# Mutational analysis of a nanobody designed against DsrE

The target was the sulfur reduction protein DsrE from Actinomycetota.

Target sequence: MSETLLFCNSHGADDPERATVPFIAAATAAVSGRTAVVVCTVEAVNLGVPGVADGIEEQGMPPLGDLVRQFTDAGGEIWLCSACALKRDITGDMELVPGATIVGAARIVEALTEGRAITLA

Starting nanobody (VHH), numbered sequentially along the chain: QVQLQESGGGTVQPGGSLKLSCSAAPEITSYIRLAGWFRQAPGQEREFVAGIRWRRGDTYYADSVKGRFTISRDNAMNAVYLQMNSVKAEDTAVYYCAAQLLYNGKIEEKYVAYWGQGTQVTVSS

In silico complex, binder last:
């Protein structure tokens, strides 16, 4: 019985390295057949907007857009905190990155309680 | 493929008016969060002129153009406009339309995803 891995990420274009590290780990987990979610808060919710991750690259690391596509192609899910998303004009009527959904605090807390929360950067 | 297309540049006398237009390709309009105008005069760094929050319509301006320029957006036409009134010689520049896909409060040059090719505005008597 596999446990859902929840990778917490609060960075986007504001800190390319800290935005990228969680996706390196999450993509590796998803490609290996694990159930993985990246939980985006604060600046990271912008990563749910198509094209944003493609503009983010830390020297010496894979481009973030490629990691996001690899992760979601492997069945990974991206959760965008609803309060953080609304603050940034990201709403449910938008086309989001494949695999991304806007999720409320109650669902996030439930998932963190039932799975394994991971903060790497 | 051109994602942003400017028009409306030209020569105008000091104190005159000019309206710049920028149309956004349909494939990017649902993703734009901030749009705006920048300008670059010969020998100068490109500088911010005016910005607009795509969805909510909040506007903001560089101090040098406040009260003279107005930025606006037309949802039906997927277009952004810059109305330039009371123009001065120092407004002479190439004007660039810009679109930013992420929201972080204001449009910033380093986060701009799409640029227009630029349109020349020349203020001369």
């Amino acid at each position: 019985m596999s446990e859902t891995l929840l990778f917490c990420n609060s960075h986007g274009a504001d800190d390319p390295e800290r935005a990228t590290v969680p996706f390196i780990a999450a993509a590796t987990a998803a490609v290996s057949g694990r159930t993985a979610v990246v939980v985006c808060t604060v600046e990271a919710v912008n990563l749910g907007v198509p094209g944003v991750a493609d503009g983010i690259e830390e020297q010496g690391m894979p481009p973030l857009g490629d990691l996001v596509r690899q992760f979601t192609d492997a069945g990974g899910e991206i959760w965008l905190c609803s309060a953080c998303a609304l603050k940034r004009d990201i709403t449910g009527d938008m086309e989001l990155v494949p695999g991304a959904t806007i999720v409320g605090a109650a669902r996030i807390v439930e998932a963190l309680t039932e799975g394994r929360a991971i903060t790497l950067a | 493929q051109v994602q942003l297309q400017e028009s409306g540049g030209g020569t105008v006398q000091p104190g005159g008016s000019l309206k710049l237009s920028c149309s956004a390709a349909p494939e990017i309009t649902s993703y734009i969060r901030l749009a705006g105008w920048f300008r670059q005069a010969p020998g100068q760094e490109r500088e911010f002129v005016a910005g607009i929050r795509w969805r909510r319509g909040d506007t903001y301006y560089a101090d040098s153009v406040k009260g003279r320029f107005t930025i606006s957006r037309d949802n039906a036409m997927n277009a952004v406009y810059l109305q330039m009134n009371s123009v001065k010689a120092e407004d002479t520049a190439v004007y660039y339309c810009a679109a930013q896909l992420l929201y972080n409060g204001k449009i910033e040059e380093k986060y701009v995803a799409y640029w227009g090719q630029g349109t020349q505005v020349t203020v001369s008597s």

All structures and mutational effects came from computation rather than laboratory measurement.

## 1. R33F

The R33F candidate was expected to be a much weaker binder than the starting design. In the binder's CDR1, Arg33 had hydrogen-bonded to the backbone of target Asp89 and rested against Asp89 and Met94. A phenylalanine side chain cannot donate that bond, but the mutant could not be placed reliably on the target, so the cause remained uncertain.

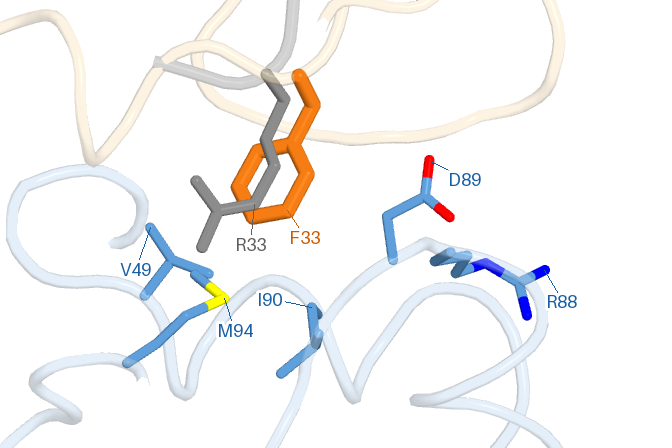
R33F, with the old side chain in gray, the new one in orange, and target Val49, Arg88, Asp89, Ile90 and Met94 in blue. Throughout, dashed lines are the polar contacts of just the one model drawn; the text goes by what most predictions agree on, which may be fewer bonds.

## 2. Y111Q

Y111Q was predicted to give a far weaker binder than the starting design. Tyr111 in CDR3 had lain against target Ala13, whereas the mutant had no dependable binding mode. A flexible, polar glutamine may cover alanine's methyl group less well than an aromatic ring does.

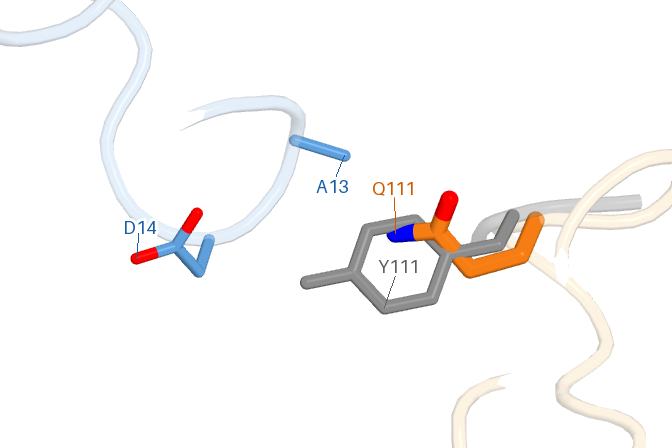
Y111Q with target Ala13 and Asp14.

## 3. S30Q+Y103K

With S30Q+Y103K, a much weaker binder was expected, and no convincing complex emerged. Ser30 in CDR1 had only grazed target Met94, while Tyr103 in CDR3 had leaned on target Arg88 and made a backbone hydrogen bond to Asn46. Lysine might be repelled by Arg88, although the two mutations were not separated.

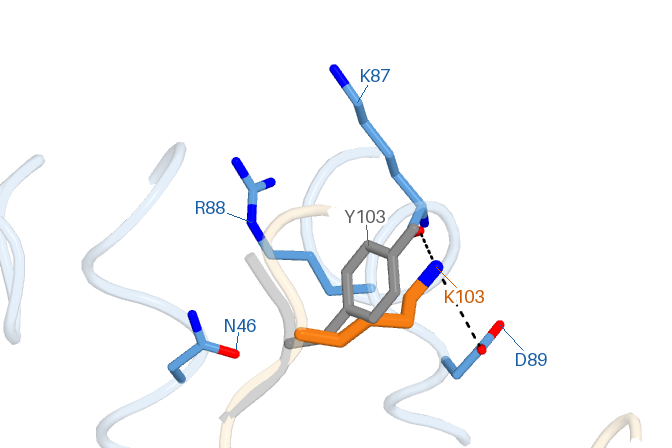
Y103K with target Asn46, Lys87, Arg88 and Asp89.

## 4. S30L+L102V

The S30L+L102V candidate was expected to bind far more weakly than the starting design, and its position on the target was unresolved. Binder Ser30 had been peripheral, but Leu102 in CDR3 had contacted target Asn46 and Val52. The shorter valine may have failed to reach them, though Leu30 could also have contributed.

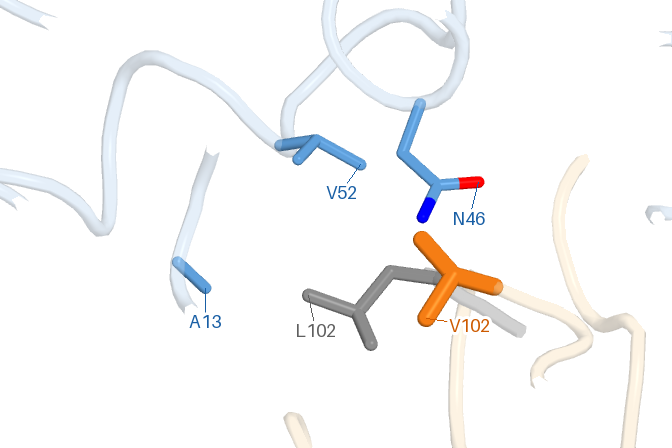
L102V with target Ala13, Asn46 and Val52.

## 5. R33F+L101A

R33F+L101A was predicted to yield a much weaker binder, leaving the starting design as the running best. Besides removing the arginine that bonded to target Asp89, it shortened CDR3 Leu101, which had touched target Gly51. No reliable complex was obtained, so alanine at this position did not rescue R33F.

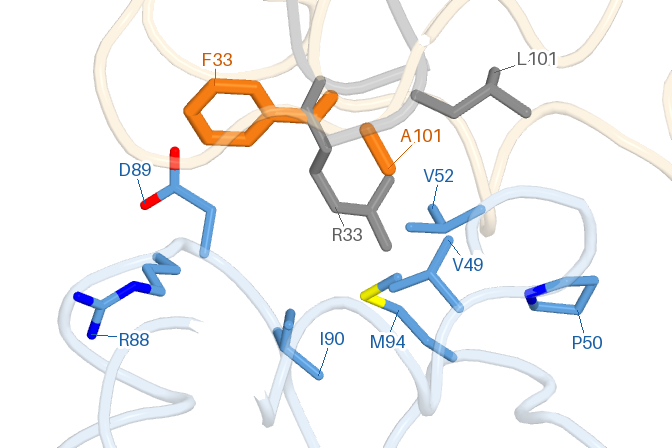
R33F+L101A with target Val49, Pro50, Val52, Asp89, Ile90 and Met94.

## 6. Y31L+L101N

The Y31L+L101N candidate was expected to be a stronger binder and became the running best. In CDR1, Leu31 kept the tyrosine's contact with target Pro50 but gave up its hydrogen bond to Glu95. In CDR3, Asn101 lay against target Val52, whereas leucine had met Gly51. The Glu95 bond thus appeared dispensable, but the gain could not be assigned to either mutation alone.

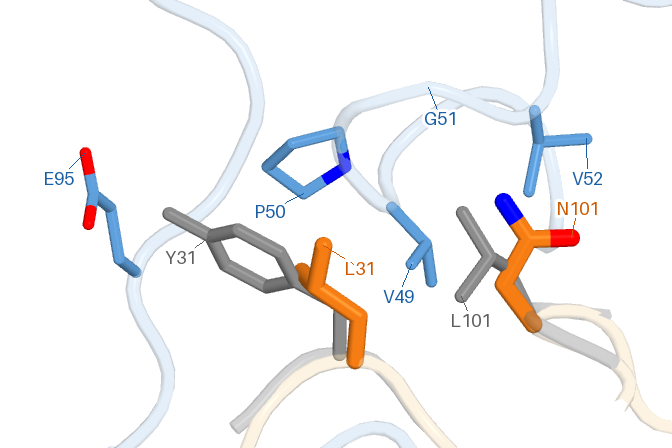
Y31L+L101N with target Val49, Pro50, Gly51, Val52 and Glu95.

## 7. R56I

R56I was expected to produce a weaker binder than the running best and was not retained. Arg56 in CDR2 had formed a salt bridge with target Asp89 and a hydrogen bond to the backbone of Leu86. Isoleucine made no persistent contact, consistent with a need for arginine's reach and charged tip.

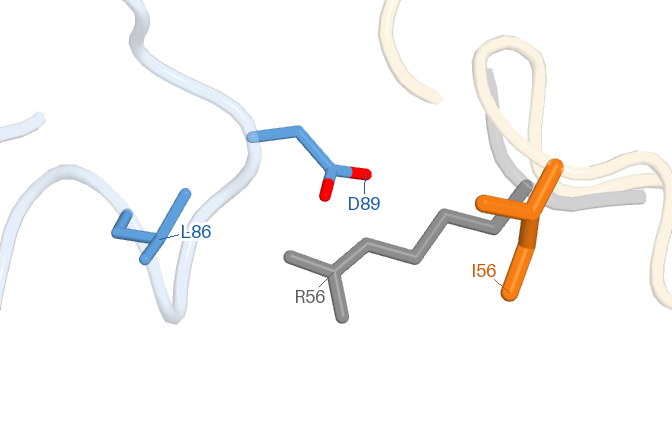
R56I with target Leu86 and Asp89.

## 8. R53N

For R53N, the prediction was a far weaker binder with no well-defined placement. Arg53 in CDR2 had paired with target Asp89 in a salt bridge and hydrogen-bonded to the backbone of Lys87. Short, neutral asparagine probably could replace neither interaction.

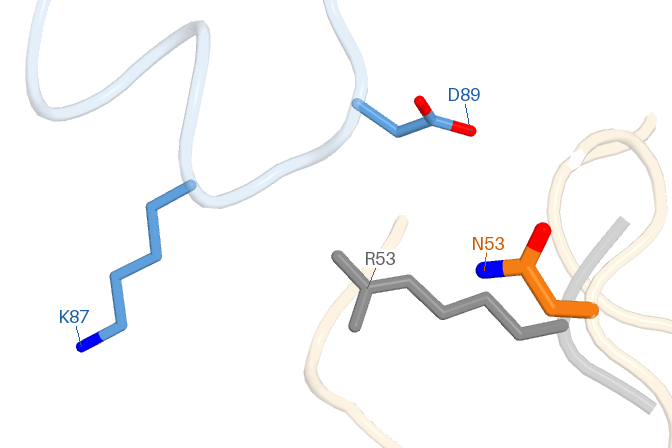
R53N with target Lys87 and Asp89.

## 9. Y103N

The Y103N candidate was expected to be a much weaker binder than the running best. Binder Tyr103 had rested on target Arg88, and the mutant gave no trustworthy complex. An aromatic ring offers arginine a broad face to lie against, which a small amide may not supply.

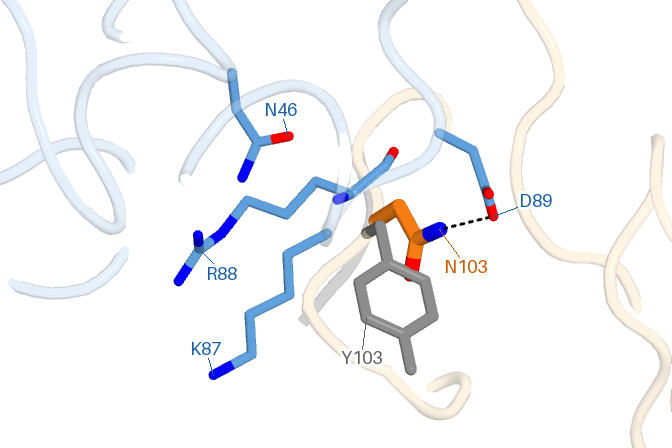
Y103N with target Asn46, Lys87, Arg88 and Asp89.

## 10. R33F

R33F, now added to Y31L+L101N, was predicted to give a stronger binder and was carried forward. Binder Arg33 had bonded to the backbone of target Asp89 and touched Met94. Phe33 instead nestled against Val49, Asp89, Ile90 and Met94, and Arg55 in CDR2 gained a contact with target Met94.

Covering this largely hydrophobic patch plausibly outweighed the lost hydrogen bond. The same mutation had fared very poorly in candidate 1, so its value depended on binder position 31, position 101 or both.

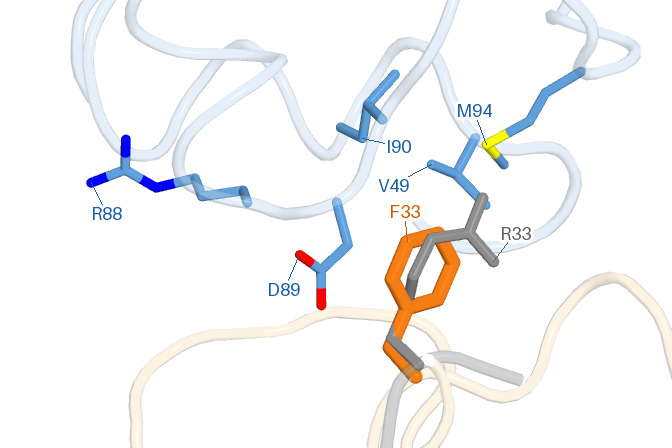
R33F with target Val49, Arg88, Asp89, Ile90 and Met94.

## 11. Y103D

With Y103D, a far weaker binder was expected. In the running best, binder Tyr103 still lay against target Arg88. Aspartate could in principle pair with that arginine, yet no credible binding mode appeared, suggesting that opposite charge was no substitute for the ring's surface.

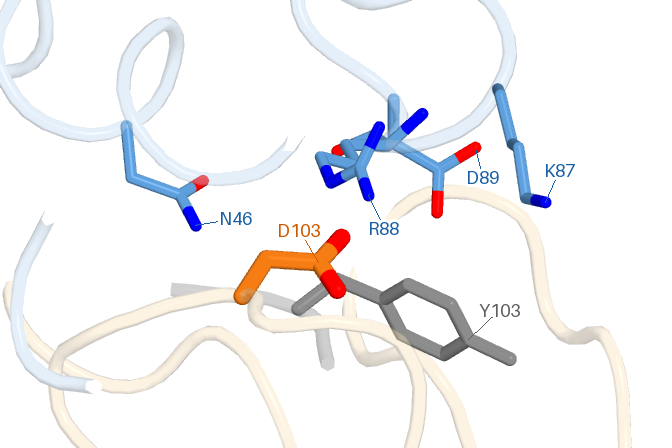
Y103D with target Asn46, Lys87, Arg88 and Asp89.

## 12. N101D

N101D was predicted to make a much weaker binder, which could not be positioned with any certainty. Binder Asn101 had contacted target Val52. Aspartate has nearly the same shape, so the penalty may have come from placing a charge beside a nonpolar residue or from losing the amide's hydrogen-bond donor.

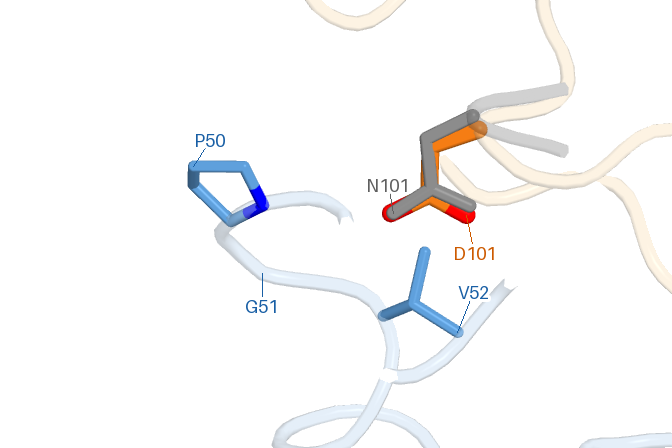
N101D, laid onto the earlier design's pose, with target Pro50, Gly51 and Val52.

## 13. Y111F

The Y111F candidate was expected to be a comparable binder, and the running best kept Tyr111. Phenylalanine met target Ala13 just as tyrosine had. Together with Y111Q, this suggested that the ring mattered and the hydroxyl added little.

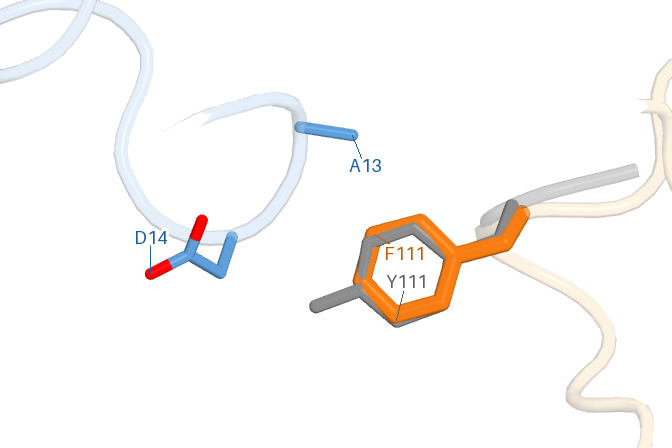
Y111F with target Ala13 and Asp14.

## 14. N101L

N101L, a return to the starting residue, was expected to give a far weaker binder. Binder Asn101 had touched target Val52, and the revertant had no reliable placement. That contact did not explain the result, since leucine ordinarily suits a valine neighbor. The reversion did isolate Asn101 as important in the presence of Leu31 and Phe33, perhaps through an effect on the shape of CDR3.

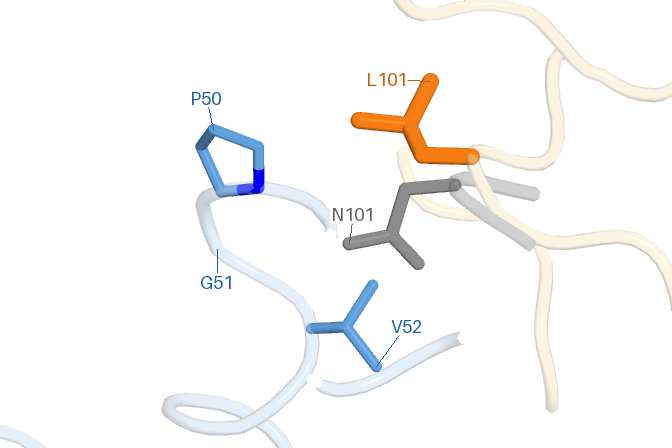
N101L with target Pro50, Gly51 and Val52.

## 15. L102F

The L102F candidate was expected to be a stronger binder and became the running best. Binder Phe102 preserved leucine's contacts with target Asn46 and Val52 and also reached Ala13. Elsewhere in CDR3, Tyr103 regained its backbone hydrogen bond to target Asn46, which had lapsed in the preceding design, while Asn101 lost contact with Val52. The larger ring probably filled this part of the site more completely.

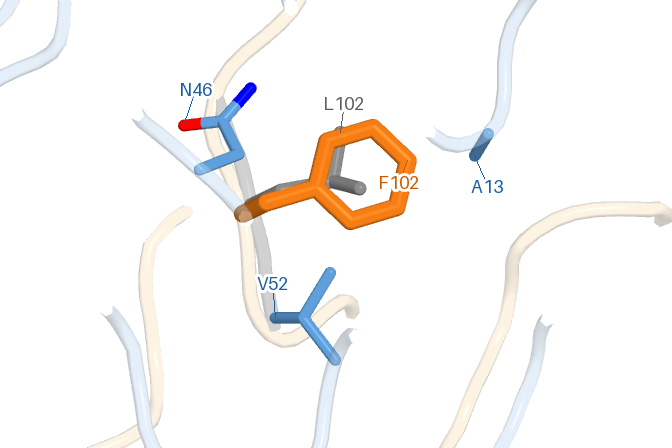
L102F with target Ala13, Asn46 and Val52.

## 16. Y103S

Y103S was predicted to yield a much weaker binder and was not kept. Binder Ser103 still touched target Arg88, but the backbone hydrogen bond to Asn46 disappeared. Binder Leu31 and Arg55 lost their packing against target Pro50 and Asp89, respectively, although binder Arg56 gained packing against Asp89. These scattered changes suggested that the tyrosine helped seat the whole nanobody.

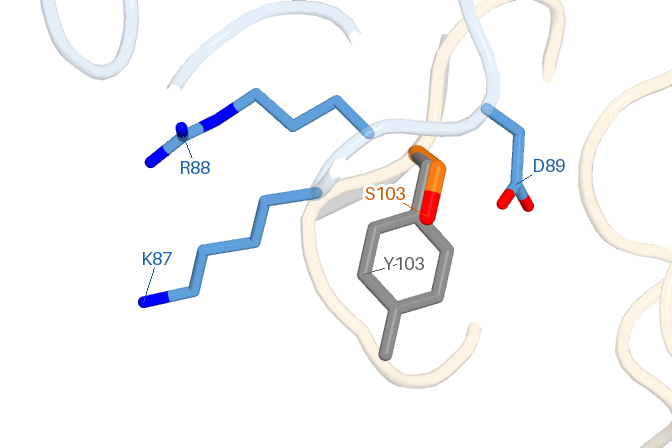
Y103S with target Lys87, Arg88 and Asp89.

## Final design and predicted preferences

The best design overall was candidate 15, which carried Y31L+R33F+L101N+L102F and was expected to be a much stronger binder than the starting nanobody. Its interface was modelled with confidence.

Final sequence: QVQLQESGGGTVQPGGSLKLSCSAAPEITSLIFLAGWFRQAPGQEREFVAGIRWRRGDTYYADSVKGRFTISRDNAMNAVYLQMNSVKAEDTAVYYCAAQNFYNGKIEEKYVAYWGQGTQVTVSS

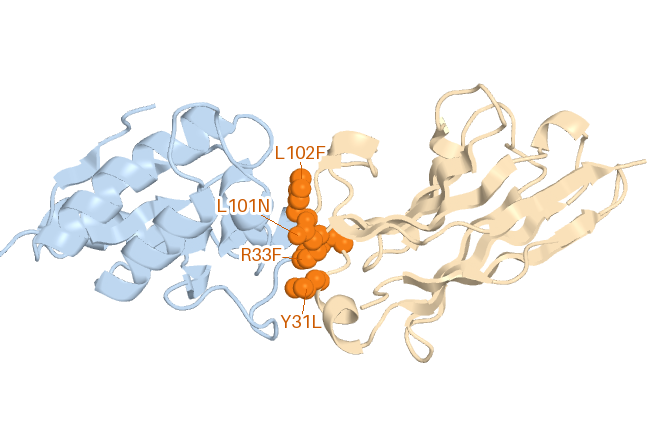
The final complex, with the target in pale blue, the binder in pale orange and side chains that differ from the start as orange spheres.

The predictions favored positive charge in CDR2 around target Asp89. Binder Arg53 and Arg56 formed salt bridges with it and hydrogen-bonded to the nearby target backbone, while Arg55, which was never mutated, bonded to the backbone of Asp89 itself.

Elsewhere they largely favored aromatic binder side chains: Phe33 on the target's Val49, Ile90 and Met94 patch, Phe102 across Ala13, Asn46 and Val52, Tyr103 against Arg88, and tyrosine or phenylalanine at position 111 over Ala13. Phe33 helped only in designs that also held Leu31, which covered target Pro50, and the neutral amide Asn101.

The predictions disfavored shorter, uncharged replacements for binder Arg53 or Arg56, small polar or acidic residues at 103, aspartate or leucine in place of Asn101, and glutamine at 111.